# Fitting a nanobody to a bacterial EndoU domain

The surface this nanobody covers is a helical stretch and its neighbouring loops, with charged side chains set among hydrophobic ones. It belongs to an EndoU nuclease domain-containing protein from Bacillota bacteria.

Target sequence: MLGGALDLTGAGGAKLDKTLMKELAESGVKYNADDVVMITKTVDGKLLWLEKGNASSGLKHIVDGHAVHFADKGITDIPSLLNKVLNTTPIKTGSSAKGLYADYLINGIKYRVAYGTNGYIVSFYPID

Starting nanobody: EVQLVESGGGLVQAGGSLRLSCVASGIGADVNYMAWYRQPPGNERDWVATIVKDKISYADSVKGRFTVSRDNAKNTLYLQMNSLEPEDTATYYCWDLIKVIWGQGTLVTVSS

Computed backbone of the complex, before any changes:
């Protein structure tokens, strides 16, 4: 049973959309298929994905920098939250020397998602 | 594939102690980025504690009573629970933040 706000069965964390994974595989971008923990299309149709990553990018980078901040807000399943966030309309978008970003407002909390032009998610964090 | 299995739950009287274990097994298993959650009967799951490398954080409701530790040689995460209260009754789960997997849970019942 599997119930709860997150999948508590132990059968796997966030589910990966098989159609989107196929789209990513066919896109020609570099990615580590075994490390993908979240994939989605934004409301404007851009394919974005999160990998387990490393100290500089991806889920490890997010957790190293922000796990306690997310936990203080009652969030530990970061990929699932990111999926929900990316399925809303951003309040701001932009670019910097480090790549692209989009900001979101969800239940009174502002978030920034940083990502590369190919759709690789670099970071995700509350910006209050 | 990595699996997480919790153990050590049981019935204990208020004021008592229990130690829970979460063993990570399989190729690539580790306990470097872990959390404990609990789900009281009929309620949502609640965050209990997080250990990320050497940084440990606790929910306010358990600070001072619960201690997280690990044994990397055994790929095992521990939750030492002291001064237990009936409100601590729940199924306790470990969660790997990076591999995005849950354990199957272990039931703790604290009676008055």
């Amino acid at each position: 049973m599997l119930g709860g706000a997150l999948d508590l069965t132990g059968a796997g964390g966030a589910k990966l959309d098989k159609t989107l994974m196929k789209e990513l595989a066919e896109s020609g971008v570099k990615y580590n298929a075994d490390d993908v923990v979240m994939i989605t299309k934004t409301v404007d149709g851009k394919l974005l994905w999160l990998e387990k990553g490393n100290a500089s990018s991806g889920l490890k980078h997010i957790v190293d920098g922000h796990a306690v901040h997310f936990a203080d807000k009652g969030i530990t399943d970061i990929p699932s939250l990111l999926n929900k966030v990316l399925n809303t309309t951003p309040i701001k978008t932009g670019s910097s020397a480090k790549g692209l970003y989009a900001d979101y407002l969800i239940n009174g909390i502002k978030y920034r998602v940083a990502y590369g032009t190919n759709g690789y998610i670099v970071s995700f964090y509350p910006i209050d | 594939e990595v699996q997480l299995v919790e153990s050590g739950g049981g019935l204990v009287q208020a004021g008592g102690s229990l130690r829970l274990s979460c063993v990570a097994s399989g190729i690539g298993a580790d306990v470097n980025y872990m959390a404990w959650y609990r789900q009281p009967p009929g309620n949502e799951r609640d965050w209990v504690a997080t250990i990320v490398k050497d940084k440990i954080s606790y929910a306010d409701s358990v600070k001072g009573r619960f201690t997280v530790s690990r044994d990397n040689a055994k790929n095992t995460l521990y939750l030492q629970m002291n001064s237990l209260e009936p409100e601590d009754t729940a199924t306790y789960y470990c969660w790997d933040l990076i591999k995005v997997i849950w354990g199957q849970g272990t039931l703790v019942t604290v009676s008055s």

All structures and binding outcomes here come from a prediction model, and none has been measured experimentally. Residues are numbered sequentially along each chain, not by an antibody scheme. Each step makes substitutions in the reference, the best design so far, and is compared with it.

## The helical face and its surroundings

Problem: The binder's Tyr33, in CDR1, packs against target Val63 and hydrogen-bonds to Asp64. What does Y33W do?

Solution: The variant is predicted to bind more tightly and becomes the reference. Trp33 lacks the hydrogen bond but touches both Lys60 and Val63, so its broader ring probably repays the loss by covering more of the helix.

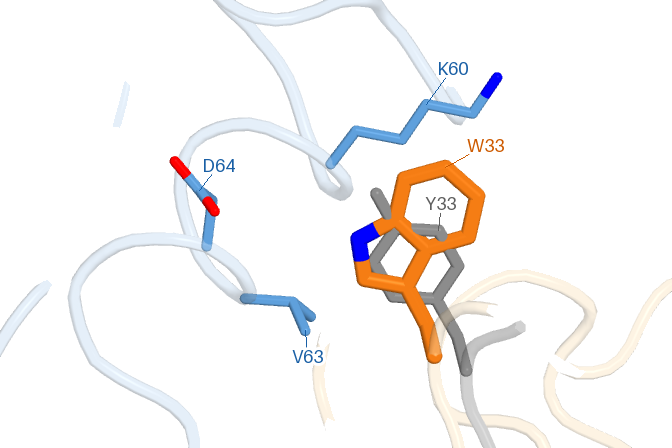
Y33W beside target Lys60, Val63 and Asp64, with the old side chain gray, the new one orange and target residues blue. These views use one predicted model apiece and draw its polar contacts as dashes; some don't hold up in repeat predictions, and the text doesn't count them.

Problem: The binder's Val52, in CDR2, rests on target Val63, while Val100, in CDR3, now rests on target Pro79. How do V52D and V100Q fare together?

Solution: The modelled interface deteriorates sharply, leaving no reliable pose. Both substitutions put polar groups at hydrophobic contacts, and either could be responsible.

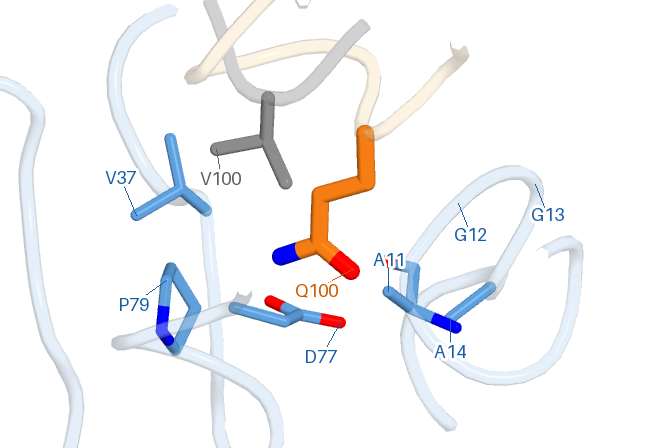
V100Q with target Gly13, Val37, Asp77 and Pro79.

Problem: Ser57, in CDR2, lies against target Val68. What follows from S57K?

Solution: It is predicted to weaken binding. Lys57 keeps the Val68 contact and adds a salt bridge to target Asp72, while the binder's Trp33 gains a hydrogen bond to Asp64. These gains do not explain the result, though exposed salt bridges often contribute little.

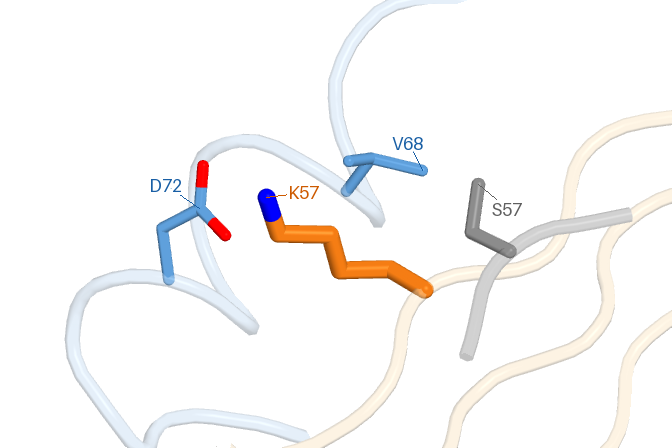
S57K with target Val68 and Asp72.

Problem: The binder's Val100 packs against target Pro79. How does V100D affect the complex?

Solution: Predicted binding is far weaker, and the nanobody cannot be placed with confidence. A carboxylate is probably costly to bury against proline, especially near the target's acidic Asp77.

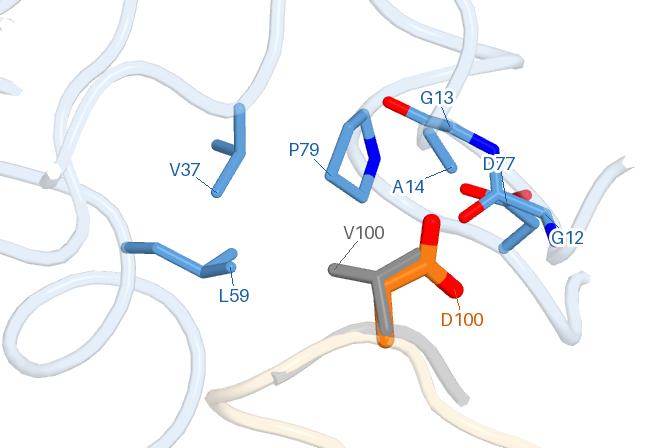
V100D laid onto the earlier design's pose, with target Val37, Leu59, Asp77 and Pro79.

Problem: The binder's Val52 touches target Val63. What happens with V52Y?

Solution: This is predicted to diminish binding greatly, and no dependable pose emerges. The space against the helix likely suits a compact side chain better than an aromatic ring.

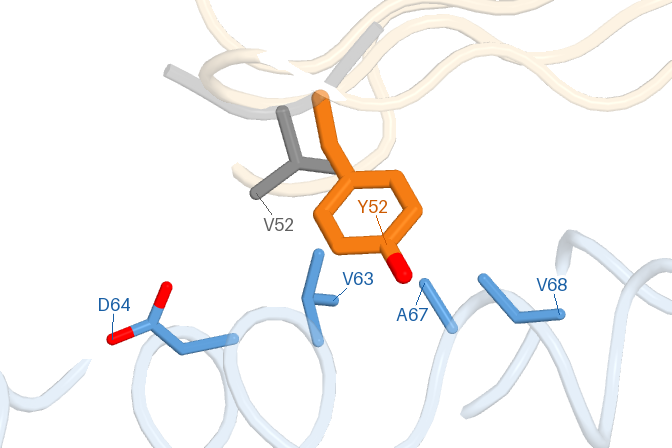
V52Y with target Val63, Asp64, Ala67 and Val68.

Problem: The binder's Ser57 meets target Val68, and Ile98, in CDR3, nestles among target Lys52, Leu59, Lys60 and Val63. What comes of S57R with I98E?

Solution: The pair is predicted to bind much more weakly, without a settled pose. Losing the isoleucine's hydrophobic packing is a plausible cause, but this step cannot separate the two substitutions.

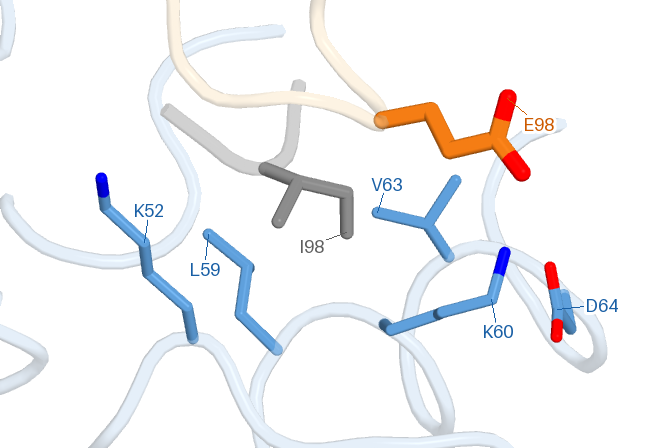
I98E with target Lys52, Leu59, Lys60 and Val63.

## CDR3, from target Lys52 to Thr76

Problem: The binder's Ile98 spans target Lys52, Leu59, Lys60 and Val63. What is the effect of I98V, which removes one carbon?

Solution: The modelled interface deteriorates. Val98 reaches only Lys60 and Val63. The binder's Val100 also loses target Pro79, and its framework Trp102 loses Thr76, suggesting that filling this pocket helps seat the rest of the loop.

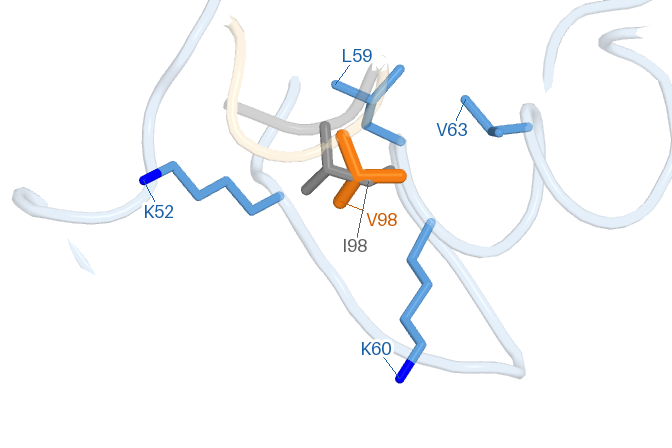
I98V with target Lys52, Leu59, Lys60 and Val63.

Problem: The binder's Lys99, in CDR3, only grazes target Lys52. How does K99E change things?

Solution: Reversing the charge is predicted to strengthen binding, and the variant becomes the reference. Glu99 forms a salt bridge with Lys52. That pairing may help, although the gain need not come from charge alone.

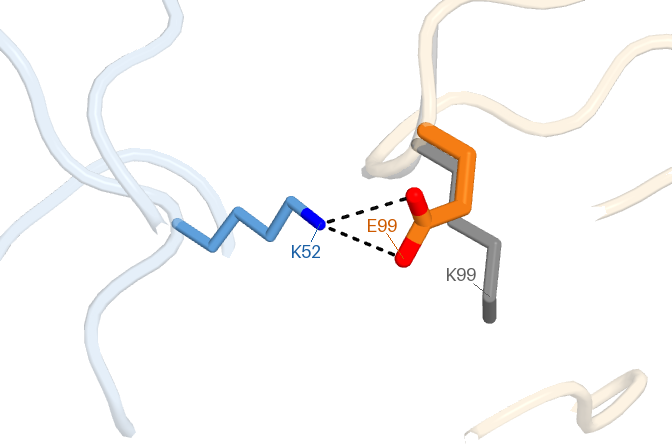
K99E with target Lys52.

Problem: Trp95, in CDR3, packs against target Thr76 and Asp77 and hydrogen-bonds to the Thr76 backbone. What does W95H bring?

Solution: A large loss of binding is predicted. His95 scarcely reaches Thr76, and a hydrogen bond gained between the binder's Trp33 and target Asp64 does not compensate. The smaller ring apparently cannot supply the indole's packing or place a donor as well.

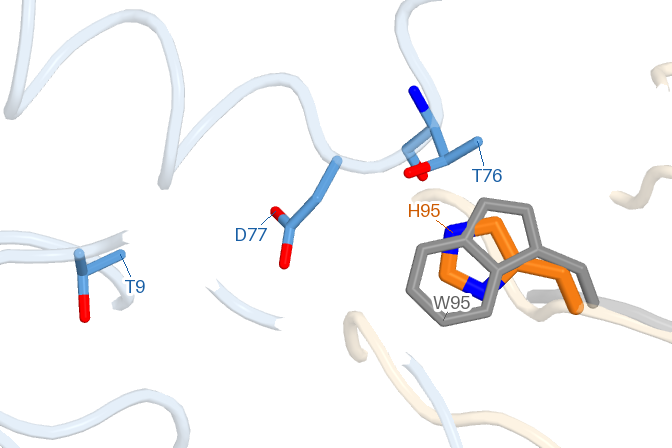
W95H with target Thr9, Thr76 and Asp77.

Problem: The binder's Ile98 contacts target Lys52, Leu59, Lys60 and Val63. How does its isomer perform in I98L?

Solution: The variant is predicted to bind far more weakly. The pose shifts, and Leu98 retains only Leu59 and Lys60. Since size and hydrophobicity hardly change, the position of the branch probably matters.

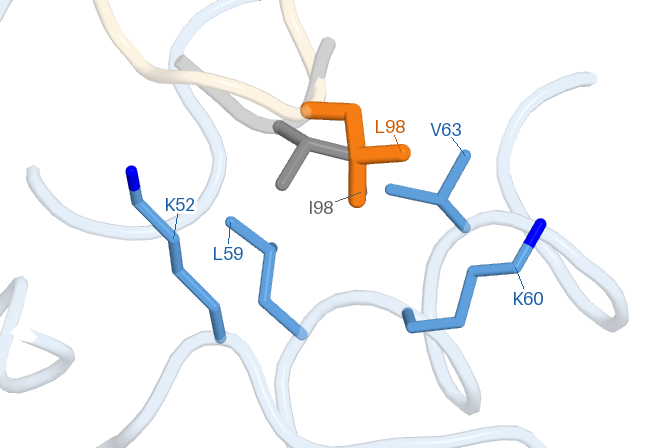
I98L with target Lys52, Leu59, Lys60 and Val63.

Problem: Two of the target residues around the binder's Ile98, Lys52 and Lys60, are basic. What does I98E do on its own?

Solution: The modelled interface deteriorates severely, with no trustworthy pose, so I98E is damaging even without S57R. The isoleucine probably uses the lysines' hydrocarbon stems, making the pocket more hydrophobic than their charges suggest.

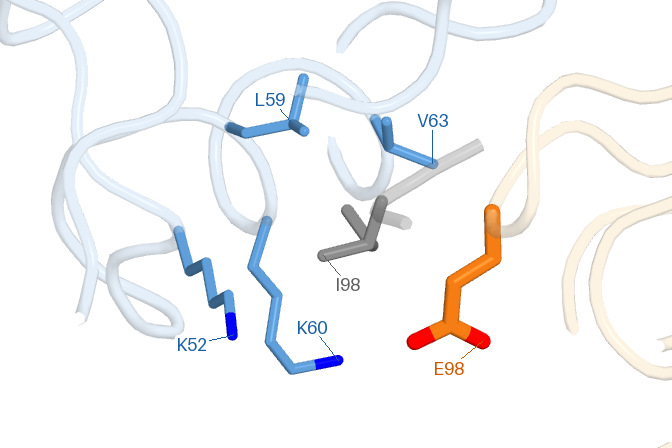
I98E with target Lys52, Leu59, Lys60 and Val63.

## CDR2 and CDR3 along the helix

Problem: In CDR2, Thr50 brushes target Ala67 and Val52 packs against target Val63. What results from T50A with V52F?

Solution: Together they are predicted to weaken binding greatly. The pose moves, with Phe52 against target Ala67, Val68 and Ala71, and Ala50 just touching Thr76. The binder's Tyr37 and Leu97 gain contacts with Thr76, and Lys55 with Val68. However, its Trp33 leaves Lys60, Ser57 leaves Val68, and Lys53 loses its salt bridge to Asp64. Crowding by the ring would fit the V52Y result, though T50A may contribute.

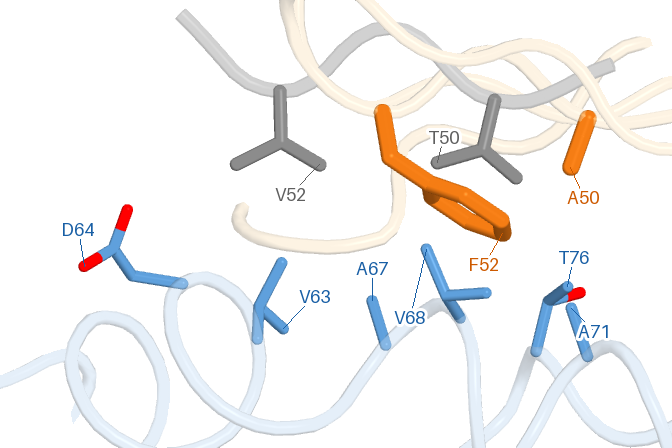
V52F and T50A with target Val63, Ala67, Val68, Ala71 and Thr76.

Problem: The binder's Ile98 sits between target Lys52, Leu59, Lys60 and Val63. How does I98F fare?

Solution: Binding is predicted to be much weaker, and the placement becomes uncertain. Phenylalanine is hydrophobic, but its flat ring is probably too bulky for this pocket.

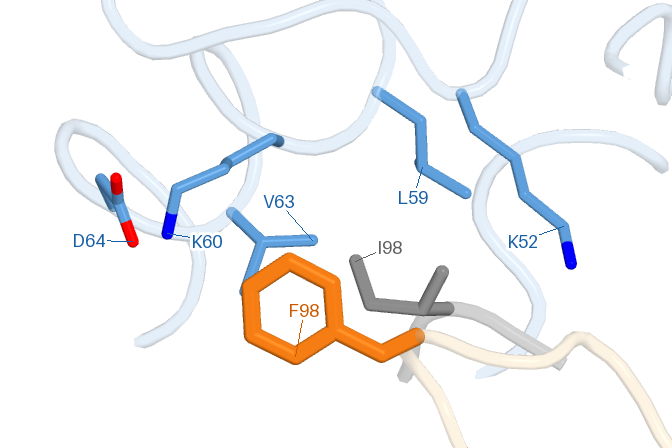
I98F with target Lys52, Leu59, Lys60 and Val63.

Problem: In CDR3, Glu99 pairs with target Lys52 and Ile101 lightly touches target Gly10. What do E99W and I101H do together?

Solution: They are predicted to diminish binding substantially. Trp99 packs against Lys52 in place of the salt bridge, and His101 makes no lasting target contact. Either might disturb the loop's shape, but neither is tested alone.

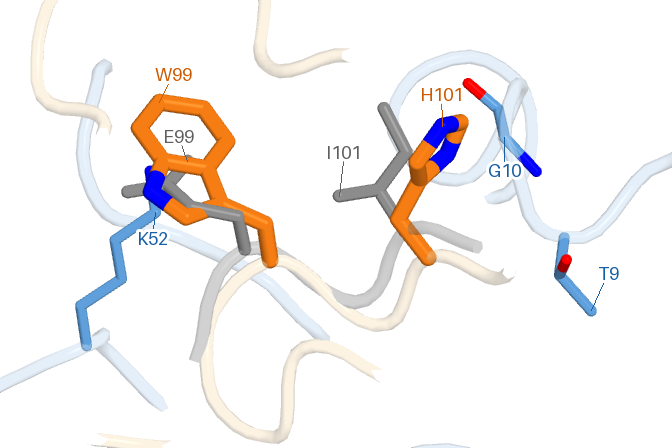
E99W and I101H with target Thr9, Gly10 and Lys52.

Problem: Lys53, in CDR2, forms a salt bridge with target Asp64, and the binder's Val100 rests on Pro79. What follows from K53R with V100L?

Solution: The combination is predicted to boost binding, and both substitutions enter the reference. Arg53 keeps the salt bridge and Leu100 keeps the proline contact. Arginine may engage the carboxylate better, or leucine may pack more fully, but the unchanged partners do not reveal which helps.

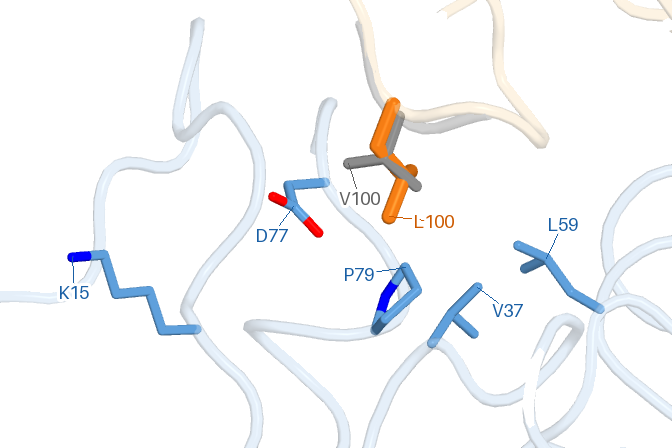
V100L with target Val37, Leu59, Asp77 and Pro79.

Problem: The binder's Val52 now touches target Val63 and Asp64, while Ile98 holds its pocket beside Leu59 and Lys60. What happens with V52M and I98D?

Solution: The modelled interface deteriorates drastically, and no convincing pose remains. Aspartate likely suffers as glutamate does at position 98, while methionine's share is unknown.

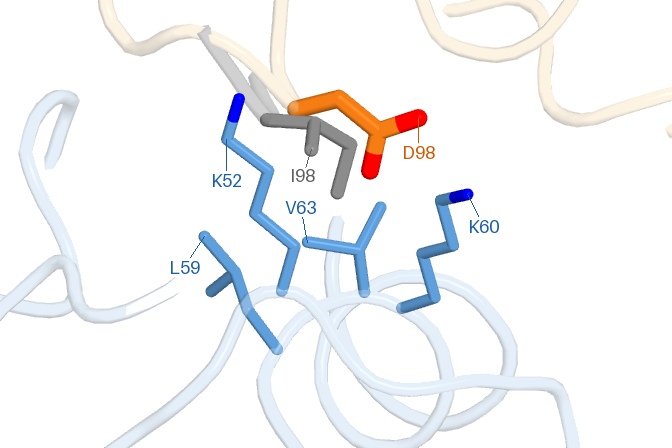
I98D laid onto the earlier design's pose, with target Lys52, Leu59, Lys60 and Val63.

Problem: Leu97, in CDR3, packs against target Val63. What is the effect of L97P?

Solution: The variant is predicted to bind more weakly. Pro97 still touches Val63, so the contacts offer no explanation. Proline may constrain the backbone next to the binder's Ile98 unfavourably.

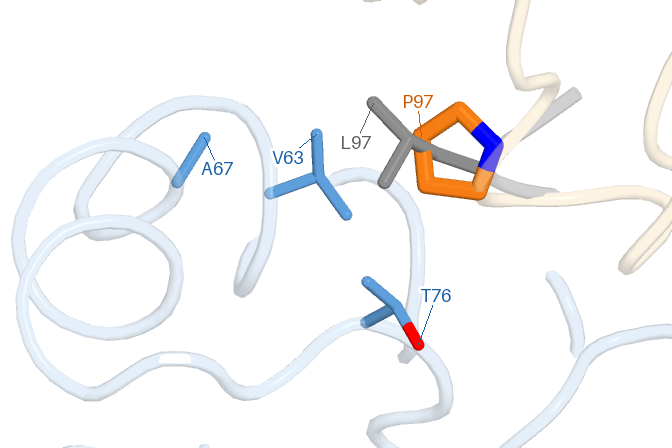
L97P with target Val63, Ala67 and Thr76.

Problem: The binder's Glu99 forms a salt bridge with target Lys52. What does E99R do?

Solution: Predicted binding is essentially unchanged, and the reference keeps Glu99. Arg99 makes only slight contact with Lys52, while the binder's Trp33 gains a hydrogen bond to target Asp64 and Arg53 packs against it. These gains may offset the loss; either way, the salt bridge appears dispensable.

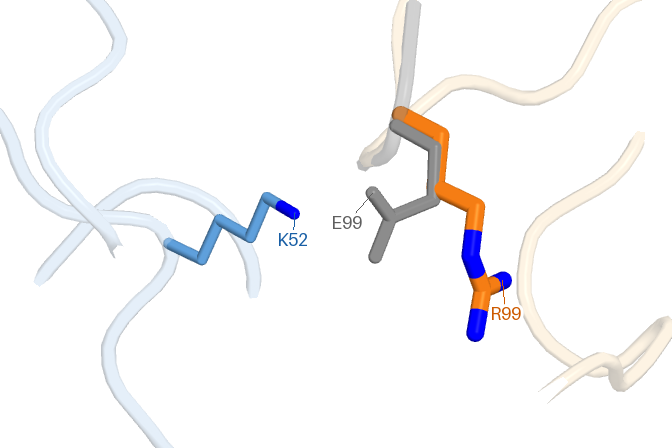
E99R with target Lys52.

## The whole interface

The best design carries Y33W, K53R, K99E and V100L. It is predicted to bind far more tightly than the starting nanobody, with a confidently modelled interface.

Final nanobody: EVQLVESGGGLVQAGGSLRLSCVASGIGADVNWMAWYRQPPGNERDWVATIVRDKISYADSVKGRFTVSRDNAKNTLYLQMNSLEPEDTATYYCWDLIELIWGQGTLVTVSS

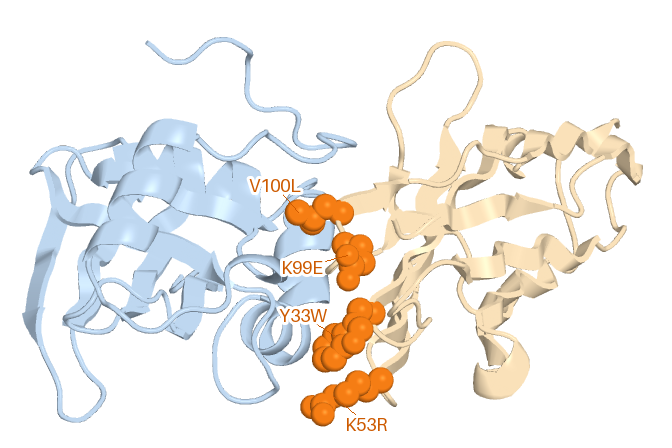
The final complex, with the target pale blue, the binder pale orange and side chains that differ from the start as orange spheres.

The predictions favor closely fitted hydrophobic packing around target Val63. The binder's Ile98 is central, and every replacement tried does worse, whether smaller, aromatic, acidic or differently branched. Around it, the preferred binder residues are a broad tryptophan at 33, a compact valine at 52 and leucine at 97. Farther out, the models favor tryptophan at 95 against target Thr76, an aliphatic side chain at 100 against Pro79, and serine over lysine at 57 against Val68.

Charges suit the rim, where the binder's Arg53 meets target Asp64 and Glu99 meets target Lys52, although arginine serves about equally well at 99. The predictions argue against acidic side chains at binder positions 98 and 100, aromatic rings at 52 and 98, proline at 97, and assuming that an extra salt bridge makes a better design.